Client: The target is a DUF7344 domain-containing protein from Natronorubrum, possibly just one domain of it: MGGTRITVDTIFELCRSRHRRLVLAKLSNRSRPMTVDELTAVLVEHERTQPSHSSSANESDRVALSLHHVHLPKLAAHDLIEYDRTDGYLEPTATFDRHESKITAVIDATESTFDTPRDCQ

The starting design is a minibinder of 67 residues: PRERRALRLIRRFFRRALRRGEVLSSGNLAFFREFEMRQLERSGNEEELREVRRMSPEEFAARILAE

Structure prediction before any mutation:
């Protein structure tokens, strides 16, 4: 099993975005390959379940653009995915497999900590 | 249970990284400190919460190394 080593600091940075956490979690629960259209649907559905959600006619387009231009390039730059922007396909790399348990632990801790309403805020 | 296990793993990851001389951003140190403070608050550990709240991010990192 090969793959590039990534730092703990990088894992925390990548997991700061809710959308990136959902992408990473989906990769760990899936055989492959995965599409941007599928991820867009997952992210849009997740946003609709949020208490602060406000519907928008262009929501799917906005989410897809952020995946193509921000989130997937950032994950690919750290060698966690191979991303075919032309065909809209992606799959996890050996680097993802090497760090999966750390990634999952950070996702779990972040969501456990910040899923609880802040009574004093 | 699951939250407590995740906390133990993350603390171990951070301690190992710091021992290797890995540079941690001040933003991620602040985030980890906030994570710890919320867990202490939930457990009712008010003395430790006050101690951690007073720490700078650098002092918090030094505490993790001393564990």
């Amino acid at each position: 099993m090969g793959g590039t080593r990534i730092t703990v600091d990088t894992i925390f940075e990548l997991c700061r975005s809710r959308h990136r956490r959902l992408v990473l979690a989906k990769l760990s629960n899936r055989s492959r390959p995965m599409t941007v259209d599928e991820l867009t649907a997952v992210l849009v559905e997740h946003e609709r379940t949020q208490p602060s959600h406000s519907s928008s006619a262009n929501e799917s387009d906005r989410v897809a653009l952020s995946l193509h231009h921000v989130h997937l390039p950032k994950l690919a730059a750290h060698d966690l995915i191979e991303y075919d922007r032309t065909d809209g396909y992606l799959e996890p790399t050996a680097t993802f497999d090497r760090h999966e348990s750390k990634i999952t632990a950070v996702i779990d801790a972040t969501e456990s900590t910040f899923d609880t309403p802040r009574d004093c805020q | 249970p699951r939250e407590r296990r995740a906390l133990r793993l993350i603390r171990r990851f951070f301690r190992r990284a710091l021992r290797r001389g890995e540079v941690l951003s001040s933003g991620n140190l602040a985030f980890f400190r906030e994570f710890e403070m919320r867990q202490l608050e939930r457990s009712g550990n008010e003395e430790e919460l006050r101690e951690v709240r007073r720490m700078s991010p650098e002092e918090f990192a030094a505490r993790i190394l001393a564990e």

Where is the site?

Consultant: It is mostly helical, taking in the target's stretch from Thr7 to Arg16 and another from Ser101 to Thr110, plus Thr116. Nonpolar residues such as Val8, Phe12 and Val106 lie beside charged ones such as Asp9, Glu13 and Asp108. All structures and outcomes here are computed, not measured. The starting design has no reliably modelled position on the target.

Client: The first variant is L9M, in the binder's first helix, where Leu9 has no contacts we can trust. What happens?

Consultant: Predicted binding stays about the same. The placement is still uncertain with methionine, so the starting design remains the current lead.

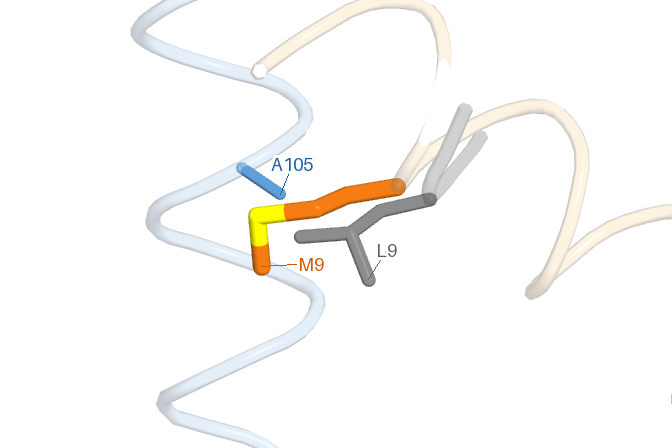
L9M near target Ala105, with the old side chain gray, the new one orange and the target's residues blue. In every panel, a dashed line is a polar contact in that particular model; only those that persist from model to model count as bonds in the text.

Client: What about L24F? Binder Leu24 is in a loop, also without dependable contacts.

Consultant: This variant is predicted to bind more tightly and becomes the current lead. The binder now settles into a defined position, with Phe24 against target Val8 and Asp9. The broad, rigid ring probably covers that surface better than leucine can.

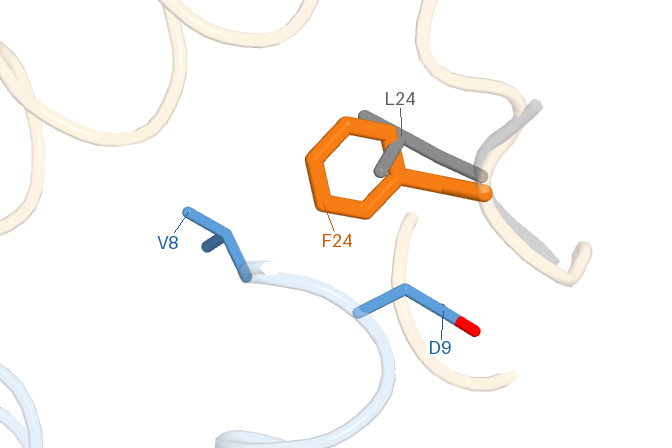
L24F with target Val8 and Asp9.

Client: Binder Leu7, in the first helix, only grazes target Ala109 and Thr113. How does L7M fare?

Consultant: It is predicted to be harmless, but no gain, and the current lead stands. Met7 makes no lasting contact, which suggests the leucine contributes little.

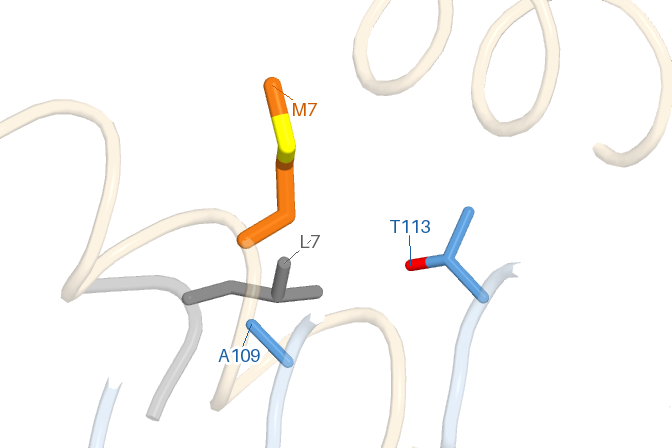
L7M with target Ala109 and Thr113.

Client: Then E22R. In the binder's loop, Glu22 lies against target Thr7 and Val8, and hydrogen-bonds to Thr7 and the backbone of Val8 and Asp9.

Consultant: The modelled interaction gets much weaker, and the binder loses its defined position. Target Val8 and Asp9 begin a helix, where exposed backbone NH groups welcome a carboxylate. Arginine is positive and donates hydrogen bonds, so it likely cannot fill that role.

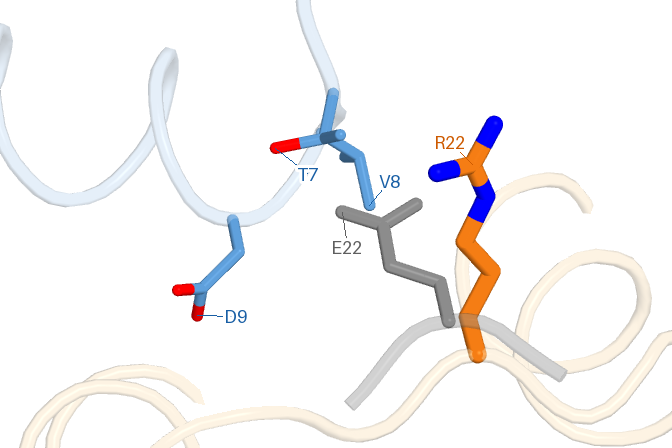
E22R with target Thr7, Val8 and Asp9.

Client: Suppose R20N, E22D and F24L come together. Binder Arg20, in the first helix, is near the like charge of target Arg5, while Glu22 and Phe24 make the loop contacts we just discussed.

Consultant: That variant is predicted to bind more weakly, with no trustworthy placement. Aspartate has less reach than glutamate, and leucine undoes the earlier gain. Either could outweigh any relief of repulsion, but the effects can't be separated.

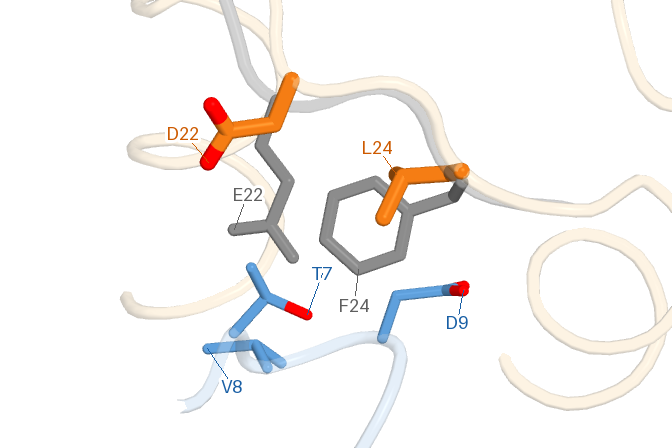
E22D and F24L with target Thr7, Val8 and Asp9.

Client: Ser25, in the same binder loop, hydrogen-bonds through its backbone to target Asp9. What does S25R do?

Consultant: It is predicted to boost binding and is carried forward. Arg25 keeps the backbone bond, adds a salt bridge to Asp9 and rests against target Glu13, so a long, positive side chain seems to suit this acidic patch. Binder Phe14 and Phe24 also gain contact with target Phe12, while binder Ile10 leaves that ring and picks up target Ala109.

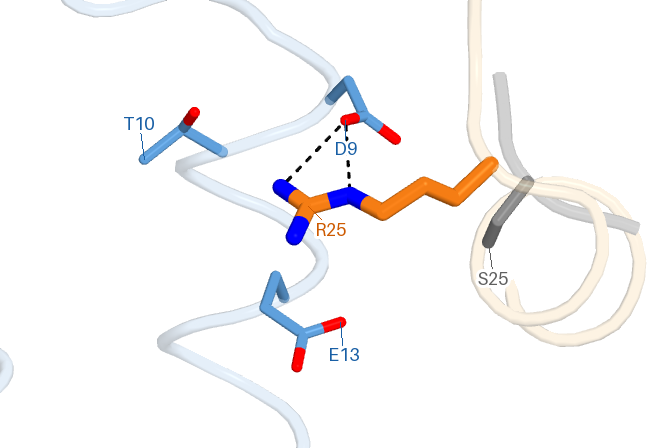
S25R with target Asp9, Thr10 and Glu13.

Client: Binder Phe24 now touches target Val8, Asp9 and Phe12. And with F24N?

Consultant: Predicted binding falls sharply, and the binder can no longer be placed with confidence. A small, polar amide is presumably a poor substitute for a ring against Val8 and Phe12. Phe24 stays.

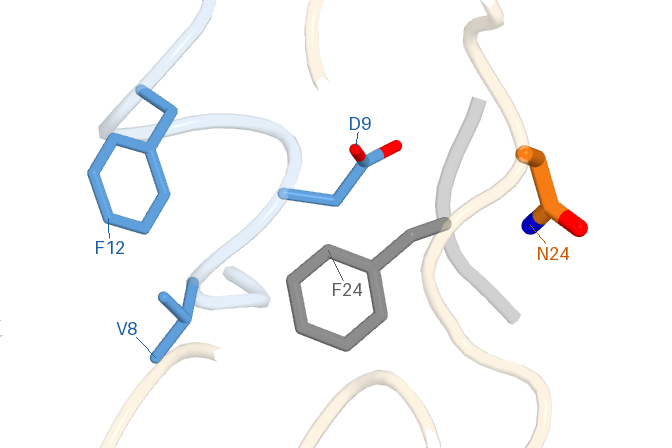
F24N with target Val8, Asp9 and Phe12.

Client: How about L7F? In the current lead, binder Leu7 has no consistent contact.

Consultant: The modelled interaction is essentially unchanged, so the change isn't kept. Phe7 finds no stable partner either, and apparently lies too far from the target for its bulk to matter.

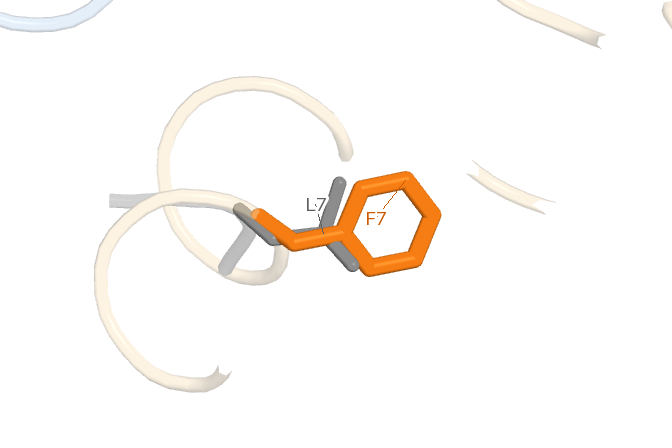
L7F, with no target residue close enough to be drawn.

Client: Binder Arg2, early in the first helix, also lacks a regular partner. What comes of R2K?

Consultant: The change is predicted to be neutral, and Arg2 stays. Lys2 does lean on target Asp108 and form a salt bridge with it. Exposed ion pairs compete with water, which may be why this one brings no clear benefit.

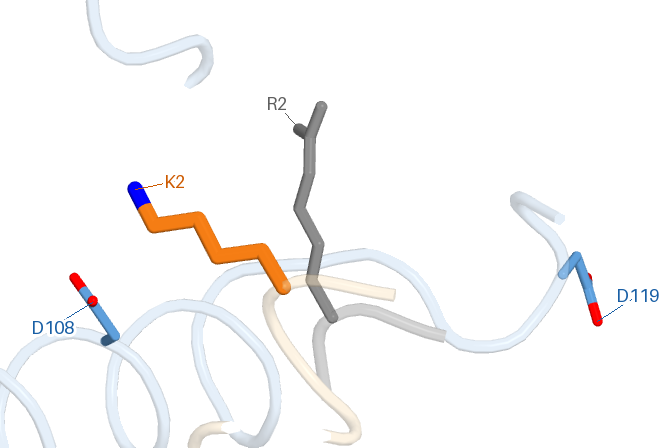
R2K with target Asp108 and Asp119.

Client: Next is A17Y. Ala17, in the binder's first helix, sits against target Val8.

Consultant: This is predicted to be very harmful, and the binder's position becomes uncertain. The likely cause is crowding: a space that fits a methyl group may have no room for a tyrosine ring. The current lead keeps alanine.

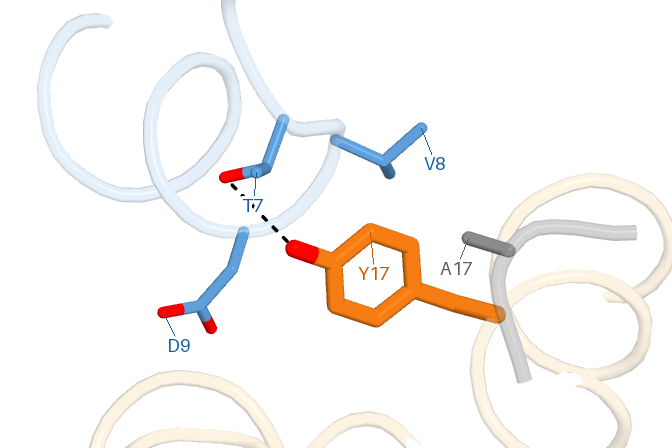
A17Y with target Thr7, Val8 and Asp9.

Client: Take E3R, L7F and I10V, all in the binder's first helix. Glu3 touches target Ser112, Leu7 nothing consistently, and Ile10 target Ala105, Val106 and Ala109.

Consultant: The modelled interaction gets stronger, and the current lead takes all three. Arg3 still touches Ser112, and Phe7 just brushes Ala109. Val10 keeps Ala105 and Val106 but trades Ala109 for target Phe12. The smaller side chain may let the helix seat better, or Arg3 may suit the acidic target. L7F alone is neutral in the predictions, but no single change can take the credit.

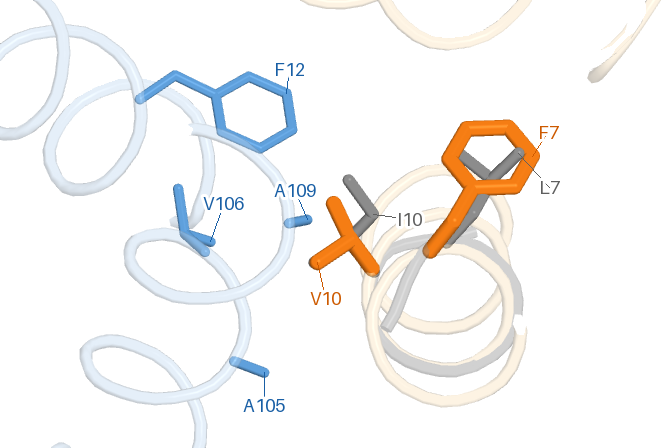
I10V and L7F with target Phe12, Ala105, Val106 and Ala109.

Client: What of E22A, N28I and E34Y? Binder Glu22 holds the start of the target helix. In the binder's second helix, Asn28 hydrogen-bonds to target Asp9, including its backbone, and to Glu13 and Arg16, and lies against Phe12 and Glu13. Binder Glu34 touches target Phe114.

Consultant: The variant is predicted to bind far more weakly, with no dependable placement. Neither alanine nor isoleucine can make side-chain hydrogen bonds, so losing those polar anchors is a plausible cause. Each change's share, including tyrosine's, is unknown.

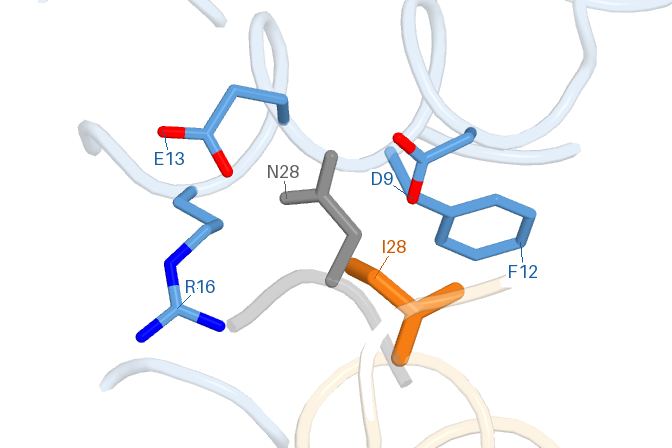
N28I with target Asp9, Phe12, Glu13 and Arg16.

Client: And A6K with E22Q and F24W? Ala6, in the binder's first helix, rests on target Asp108 and Ala109. Binder Glu22 and Phe24 still cover target Thr7 to Asp9, with Phe24 reaching Phe12.

Consultant: Together they are predicted to diminish binding greatly. Lys6 gains a salt bridge to Asp108 but loses Ala109. Gln22 keeps the backbone bonds but loses the hydrogen bond to Thr7 and the packing on Val8, while Trp24 retains phenylalanine's partners. Binder Phe14 also comes off target Phe12, and binder Phe31 off target Thr110. Extra bulk may shift the binder, or the lost charge may matter; this variant can't tell us which.

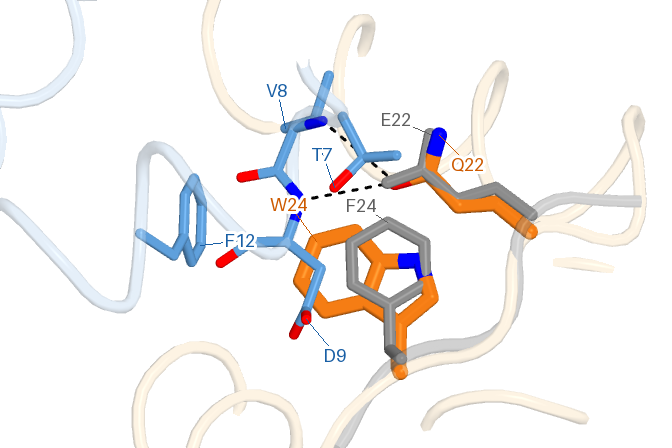
E22Q and F24W with target Thr7, Val8, Asp9 and Phe12.

Client: Arg53, in the binder's third helix, has no sustained contact with the target. Does R53L matter?

Consultant: It makes little difference to predicted binding and isn't adopted. Leu53 stays clear of the target too, so this position appears to be outside the interface.

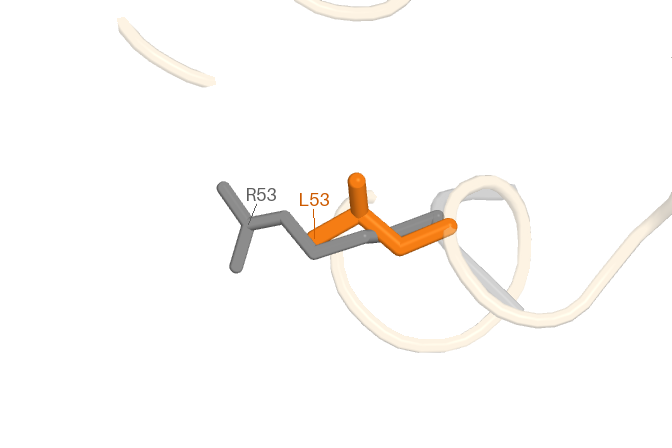
R53L, with no target residue near enough to be drawn.

Client: What about E22T, replacing the binder glutamate that bonds to target Thr7 and the backbone of Val8 and Asp9?

Consultant: The modelled interaction weakens, so Glu22 stays. Thr22 only skims Thr7 and Asp9, and the hydrogen bonds are gone, although binder Val10 gains target Ala109. Threonine is probably too short, and it lacks the negative charge.

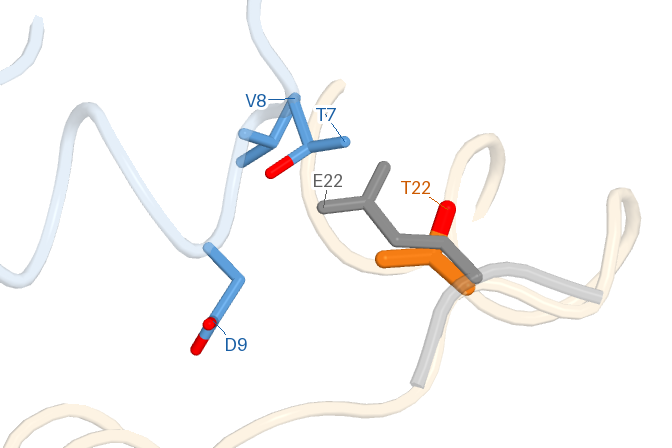
E22T with target Thr7, Val8 and Asp9.

Client: Binder Leu9 now lies against target Ala105. How does L9E turn out?

Consultant: It is predicted to be helpful and joins the current lead. Glu9 still touches Ala105, while binder Phe31 gains contact with target Cys15 and Val106. The helices may settle a little differently, but Glu9's own contacts don't explain the gain.

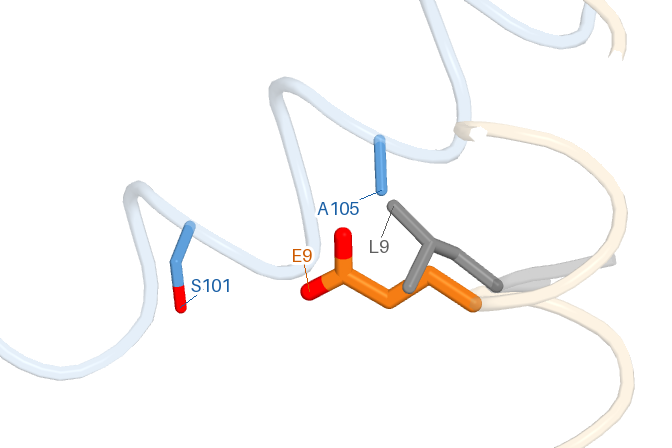
L9E with target Ser101 and Ala105.

Client: Which design is best overall?

Consultant: That last variant, carrying E3R, L7F, L9E, I10V, L24F and S25R. It is predicted to bind far more tightly than the start, with a confidently modelled interface. Its sequence is: PRRRRAFREVRRFFRRALRRGEVFRSGNLAFFREFEMRQLERSGNEEELREVRRMSPEEFAARILAE

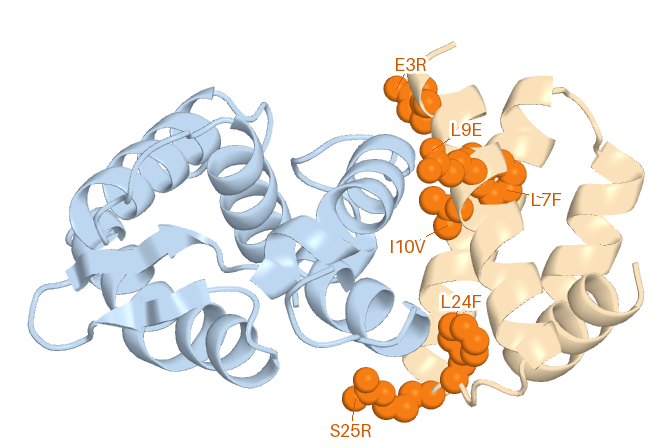
The whole final complex, with the target pale blue, the binder pale orange and side chains that differ from the start as orange spheres.

Client: So what does this target want from a binder?

Consultant: The predictions favor a loop fitted to the start of the target's Val8 helix. That means binder Glu22 for the exposed backbone, Phe24 over target Val8 and Phe12, and Arg25 beside target Asp9 and Glu13. Binder Asn28 extends the hydrogen bonding to target Arg16, though it is never changed alone.

They also favor nonpolar packing around target Phe12 and Val106, supplied by binder Val10, Phe13, Phe14, Phe31 and Phe32, with Phe35 on target Ala109 and Thr110. The phenylalanines in that group are supported only by their modelled contacts. At the edge, glutamate does better than leucine at binder position 9, while positions 2, 7 and 53 tolerate the changes tried.

The predictions argue against bulk at binder position 17 and a smaller side chain at 24, and every variant that replaces Glu22 fares worse. They also give no reason to count on an added salt bridge to target Asp108, since neither variant with a lysine there improves predicted binding.